The starting design is a 76-residue minibinder against the conjugal transfer protein TraR from Pseudoalteromonas.

Target: MFPSLNIGHNKSQFKANTGRFMSILTHDFEQQVSQALADARRQLLAKLQQASQVHERRLHAKLTNEPESDWVALLSEHLGPEYKDLIIRLERLEATQCQFDLGLFGFCSDCEEPIEPHRLEKDVTTQRCARCDSISRAQLNGHK

Starting binder: MRRRKLTPRSRRRIIRIIRRAKRRGNARALESYIRYEFGPEAARAAAALYENYNLDELARLEDSPDLDELFDALLA

Modelled complex:
Amino acid sequence: MFPSLNIGHNKSQFKANTGRFMSILTHDFEQQVSQALADARRQLLAKLQQASQVHERRLHAKLTNEPESDWVALLSEHLGPEYKDLIIRLERLEATQCQFDLGLFGFCSDCEEPIEPHRLEKDVTTQRCARCDSISRAQLNGHK
Amino acid sequence: MRRRKLTPRSRRRIIRIIRRAKRRGNARALESYIRYEFGPEAARAAAALYENYNLDELARLEDSPDLDELFDALLA
Repeated sequence: MFPSLNIGHNKSQFKANTGRFMSILTHDFEQQVSQALADARRQLLAKLQQASQVHERRLHAKLTNEPESDWVALLSEHLGPEYKDLIIRLERLEATQCQFDLGLFGFCSDCEEPIEPHRLEKDVTTQRCARCDSISRAQLNGHK
Repeated sequence: MRRRKLTPRSRRRIIRIIRRAKRRGNARALESYIRYEFGPEAARAAAALYENYNLDELARLEDSPDLDELFDALLA
């Protein structure tokens, strides 16, 4: 089955890192994040463009004159709770894209160890390994 | 927007991230990532360190006993 797609799915790249699975998964994950980010931005613009309220239409016009990387900050300043889930989604996707840009993708933001591949497969925007995620959730629940 | 308390470990982590961003010339990615993971105050501090410290100075800061005091001053 090797010759059908000799780009992007080259199995010999599985050995590029200390984890045999990280380098190939990283390429597939970056494509997923890039596409999901473009889709989320398109969804946001469509929602703003079709909105009935003036402040939303003004924000739509403003965003078209701003770099896409500035959009989350602008949105957080100007939009109410009905956009919360979309803004959170954009934030997570942008943070993950920033990880690719900084060479940090796949490493836990707390302990710097590799994030378990199955966690990244389930949610490519995962920022913490299972252990650190469990500690973070325990701290939130135990402290308030 | 994410809120995390900055521990000494997190402060050293932020310095390592700043150094990566400077080597790549990517202040935008730095600011966005730090804001997401550590909050807007930490992002402001990271941006200031990015702008005012070179790679050699940042490497020395990572192991500096004054790092906690520096972050406290930047976050004030």

The binder's second helix lays A29, Y33 and Y36 along a target helix running from E91 to L102. Its first helix follows the loop beyond: R20 and R24 hydrogen-bond to the target backbone, I17 meets target L104, and R13 and R16 form salt bridges with target E112. All structures and effects here come from computation, not from experiment.

## Design 1

R13K+Y36E+E37I leaves the modelled interaction essentially unchanged. K13 keeps the salt bridge to target E112. E36 loses most of the tyrosine's contacts and sits near the target's negative E91, while I37 trades a hydrogen bond to target S109 for packing. The binder shifts, and gains may be offsetting losses.

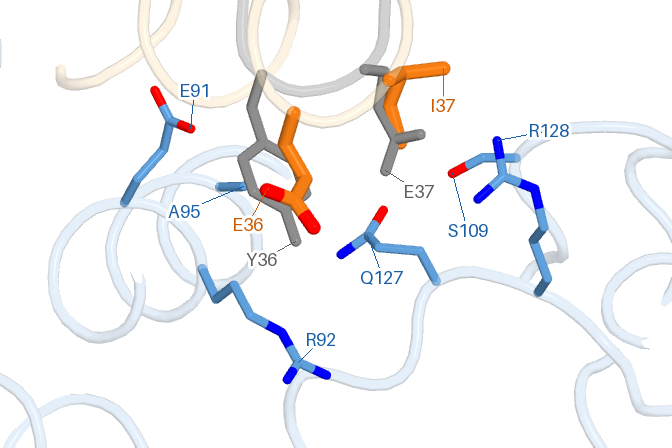
Y36E and E37I near target E91, A95 and S109, with old side chains gray, new ones orange and target residues blue. The close-ups each come from a single predicted structure, whose polar contacts are dashed; the discussion ignores those that don't recur across predictions.

## Design 2

With M1S+R24S+S32D, the modelled interaction holds steady. S24 gives up the arginine's hydrogen bonds to the backbone of target D101 and L102, and positions 1 and 32 remain marginal. R24 therefore seems dispensable in this combination.

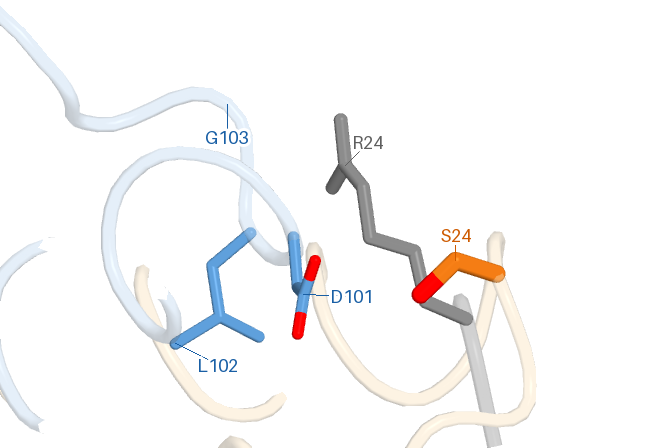
R24S beside target D101, L102 and G103.

## Design 3

A29E+Y33Q makes the modelled interaction much weaker, and no reliable binding arrangement emerges. A29 and Y33 cover target C98, L102 and L104 in the running best, and polar replacements probably suit this hydrophobic patch poorly.

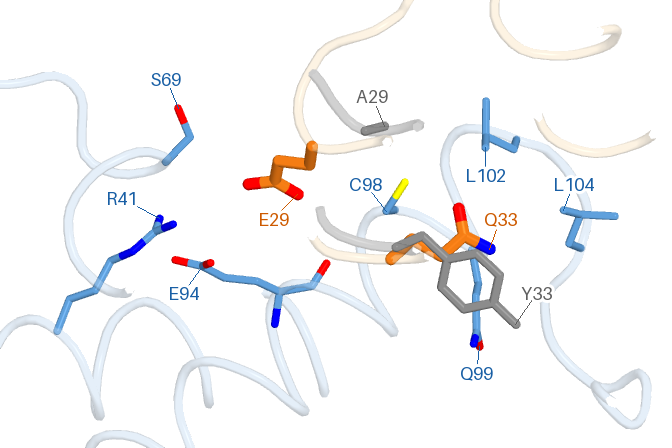
Y33Q and A29E with target C98, Q99, L102 and L104.

## Design 4

The modelled interaction gets weaker with R24Y+R28Q+E37S. Y24 rests against target L102 without the backbone hydrogen bonds, neutral Q28 loses the salt bridge to target D70, and S37 swaps target S109 for a backbone hydrogen bond with R128. The polar losses may add up.

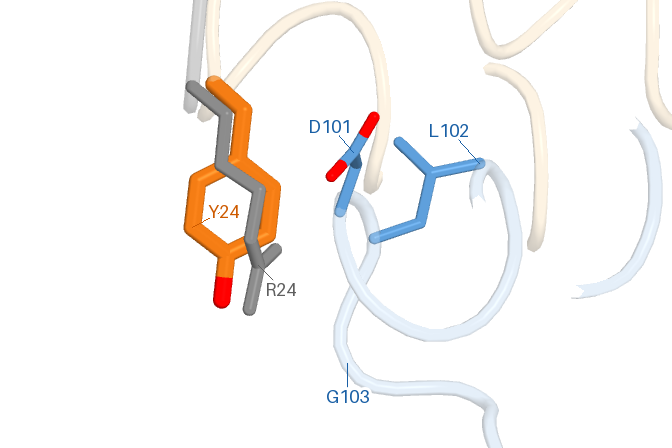
R24Y beside target D101, L102 and G103.

## Design 5

R2D+R24F+Y36H sharply weakens the modelled interaction. D2 removes a repulsion with target R128, but F24 cannot hydrogen-bond to the backbone, and H36 loses both the bond to target R92 and contact with Q127. As the binder moves, Y33 also slips off target L104.

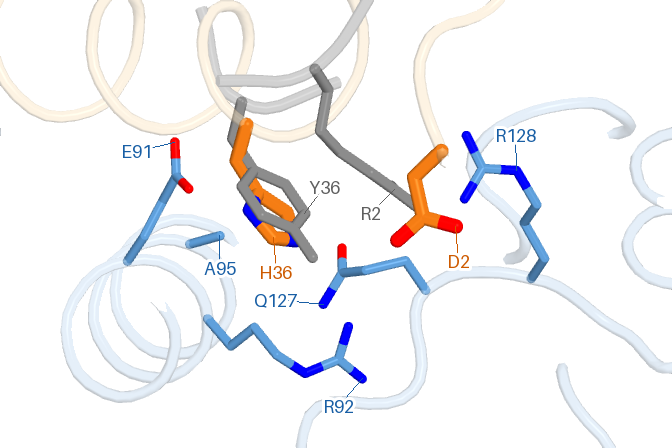
Y36H and R2D with target E91, R92, Q127 and R128.

## Design 6

Under R20S+R24N, the modelled interaction becomes far weaker. N24 still bonds to the backbone of target L102, but short S20 loses the bond to G103 and only grazes L104. Since design 2 tolerates a small residue at 24, position 20 is the likelier cause.

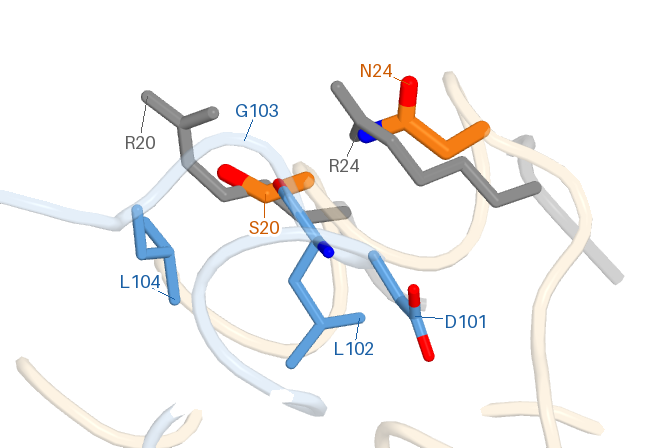
R24N and R20S along target D101 to L104.

## Design 7

Y33F+Y36H gives a weaker modelled interaction. F33 keeps the tyrosine's packing partners, whereas H36 loses target E91, Q127 and the hydrogen bond to R92. This points toward the smaller ring at 36, although neither mutation is tested alone.

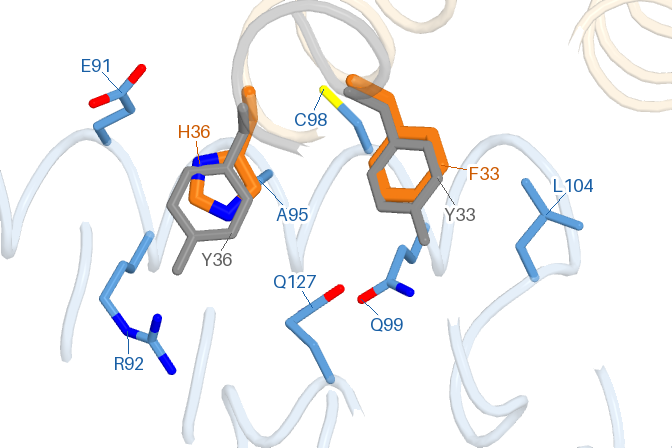
Y33F and Y36H among target E91, R92, A95, L104 and Q127.

## Design 8

R9P+I17V makes no appreciable difference to the modelled interaction. R9 has little target contact to lose, and V17, though a carbon smaller than isoleucine, still reaches target L104.

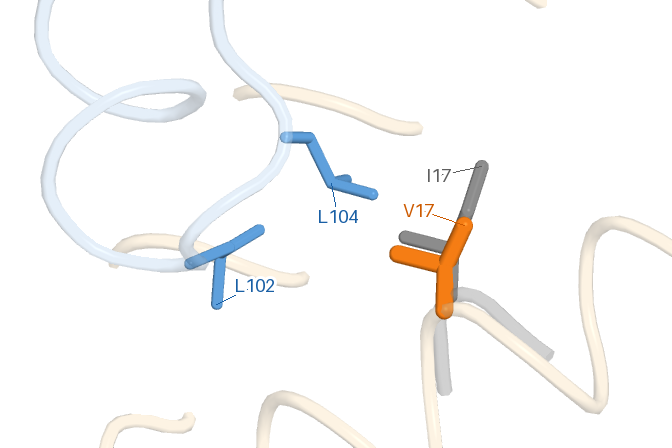
I17V near target L102 and L104.

## Design 9

With R20E+R24L+Y33H, the modelled interaction gets much weaker and the binder has no dependable placement. Neither glutamate nor leucine can replace arginine as a donor to backbone carbonyls, and histidine offers less hydrophobic cover for target L102 and L104. Any of these could contribute.

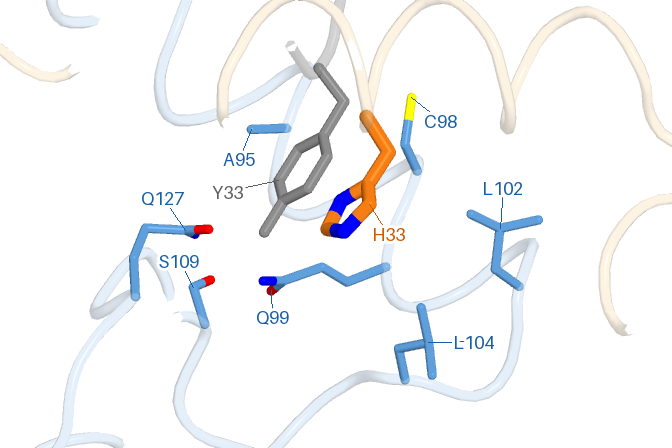
Y33H with target A95, Q99, L102 and L104.

## Design 10

R20H+S32I makes the modelled interaction stronger. H20 gives up the hydrogen bond to target G103 but stays against L104, and I32 fills in beside target C98, which serine hardly reaches. Added hydrophobic contact plausibly helps, even as R13 loses its salt bridge to target E112. Both mutations enter the running best.

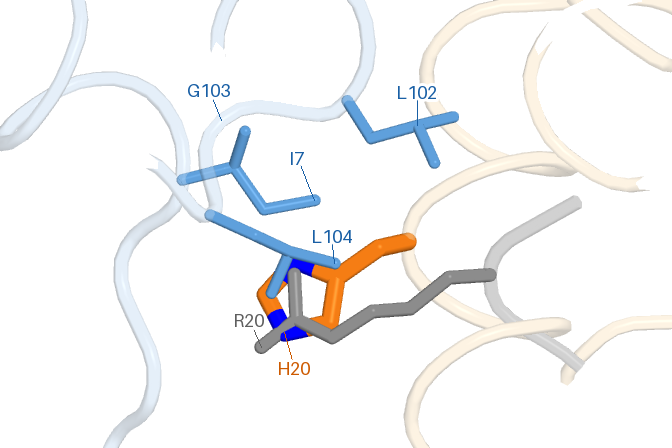
R20H beside target L102, G103 and L104.

## Design 11

The modelled interaction grows stronger with M1N+R28K+E37L. K28 meets target S69 and pairs with D70, where the running best's arginine only brushes S69. L37 replaces a hydrogen bond to target S109 with packing and removes a negative charge near the acidic loop. N1 stays clear of the target, while R4 and Y33 gain hydrogen bonds to target S109 and Q127, respectively. All three mutations carry forward.

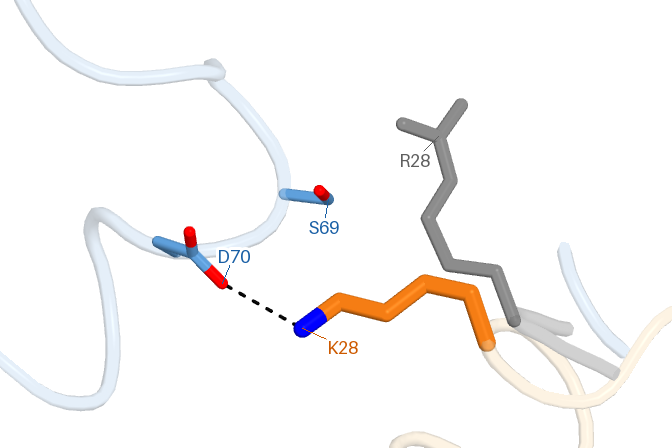
R28K next to target S69 and D70.

## Design 12

After R4N+R13H, the modelled interaction is about the same. N4 loses the arginine's bonds to target S109 and D110, but also its repulsion with R128. H13 stays against target S109 and E112 without backbone hydrogen bonds. These polar contacts appear to contribute little on balance.

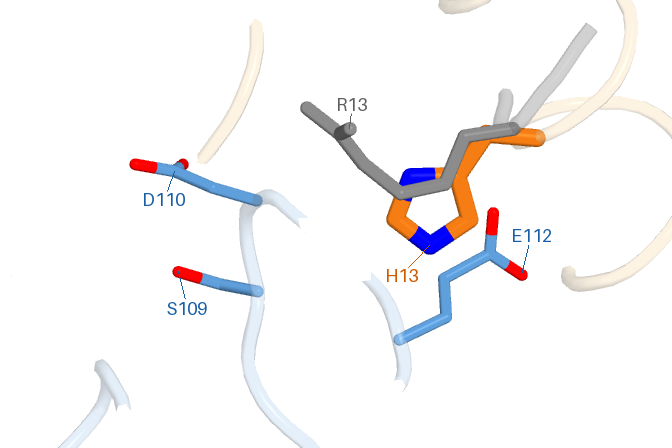
R13H by target S109, D110 and E112.

## Design 13

A29L+Y36L leaves the modelled interaction far weaker. L29 adds contact with target D101 but may crowd a spot that fits alanine. L36 keeps target A95 and picks up E94, yet loses E91, R92 and Q127, which the broad ring spans.

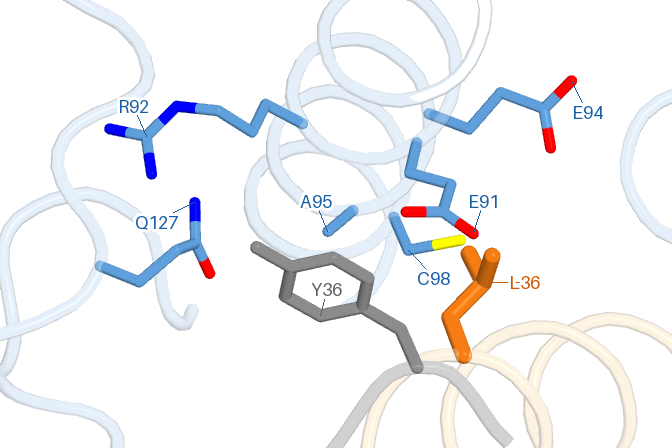
Y36L among target E91, R92, E94, A95 and Q127.

## Design 14

R13K+R16E+A29K weakens the modelled interaction. E16 turns a salt bridge with target E112 into a repulsion, and K13 pairs with E112 but loses its backbone hydrogen bonds. K29 gains a salt bridge to target D101, though its bulk may be unwelcome there.

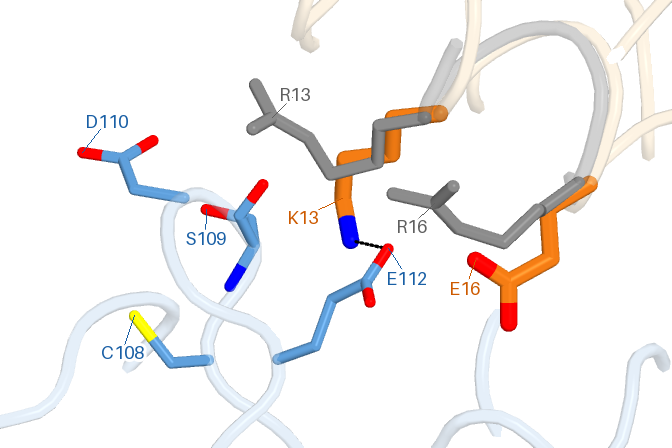
R13K and R16E near target S109, D110 and E112.

## Design 15

The modelled interaction stays level with N1S+R13L+Y36F. F36 retains all the tyrosine's packing partners, suggesting that the ring matters more than the hydroxyl. L13 touches only target E112, and position 1 remains out of contact.

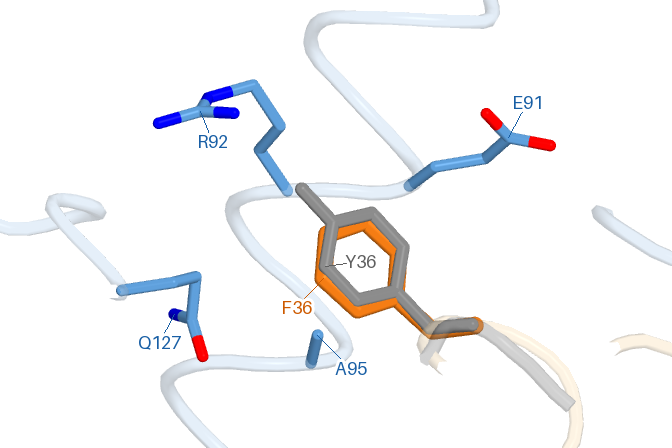
Y36F with target E91, R92, A95 and Q127.

## Design 16

N1Q+N26M has little effect on the modelled interaction. Q1 stays away from the target. M26 leans on target D101 where asparagine only skims it, but a charged partner probably offers methionine little.

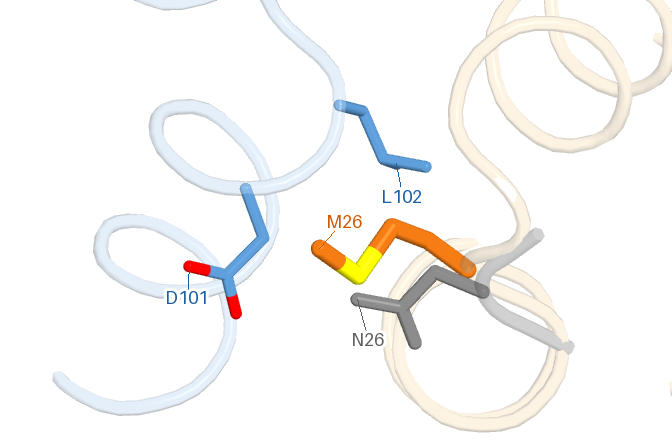
N26M beside target D101 and L102.

## Design 17

With R2P+K28R, the modelled interaction is effectively unchanged. P2 gains contact with target L140. R28 keeps the salt bridge to target D70 and hydrogen-bonds to S69, so either positive residue seems to serve. The running best keeps K28.

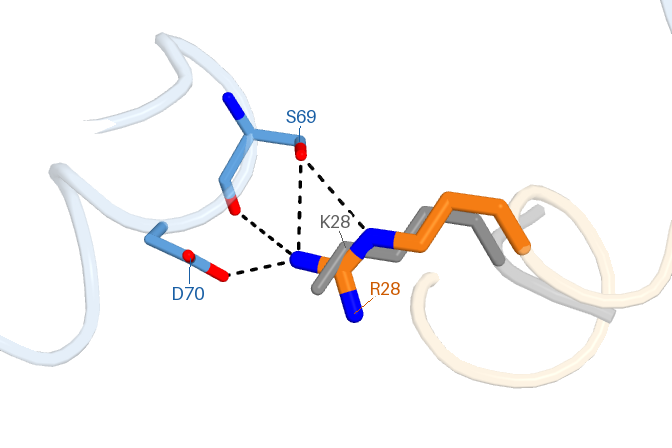
K28R next to target S69 and D70.

## Design 18

N26Y+A29S+L30F produces a weaker modelled interaction. Y26 makes no lasting target contact, F30 remains at the edge of target L102, and S29 adds a hydrogen bond to target D101. Elsewhere R4 loses target S109 and D110, a loss tolerated in design 12, so the contacts do not clearly explain the result.

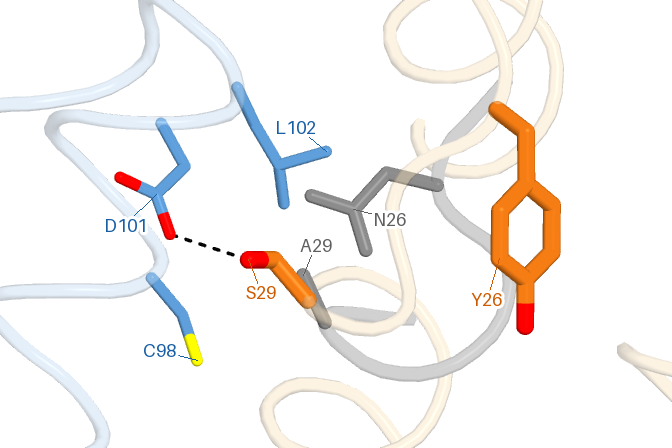
A29S and N26Y near target C98, D101 and L102.

## The overall best

Design 11 is the overall best, carrying M1N+R20H+R28K+S32I+E37L. Its modelled interaction is much stronger than the starting design's, and its interface is predicted with confidence.

Final binder: NRRRKLTPRSRRRIIRIIRHAKRRGNAKALEIYIRYLFGPEAARAAAALYENYNLDELARLEDSPDLDELFDALLA

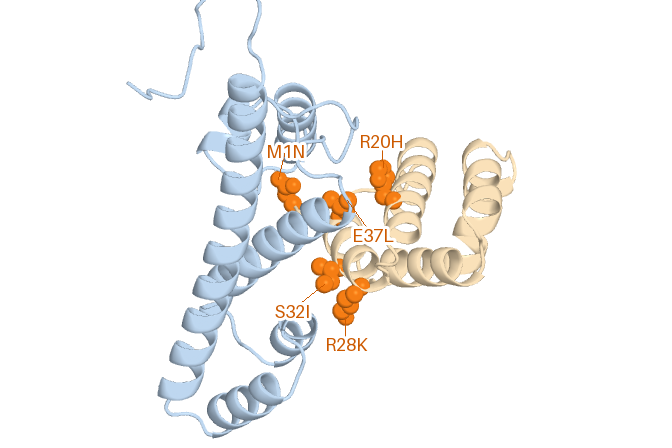
The final complex, with the target pale blue, the binder pale orange and side chains that differ from the start as orange spheres.

## What this target wants

The predictions favor a largely hydrophobic face on the binder's second helix, covering target A95, C98, L102 and L104. That means alanine at 29, isoleucine at 32, a large aromatic ring at 33, tyrosine or phenylalanine at 36, and leucine at 37 against target S109. On the first helix, they favor isoleucine or valine at 17 and a side chain at 20 large enough to reach target L104, such as histidine or arginine. Positive residues at 16 and 28 suit target E112 and D70, while positions 1, 2, 4 and 13 appear tolerant.

The predictions disfavor replacing A29, putting glutamine or histidine at 33, histidine or leucine at 36, serine at 20, or glutamate at 16 or 20. Large hydrophobic residues at 24 also occur only in designs with weaker modelled interactions. Every design combines mutations, so these preferences for single positions remain inferences.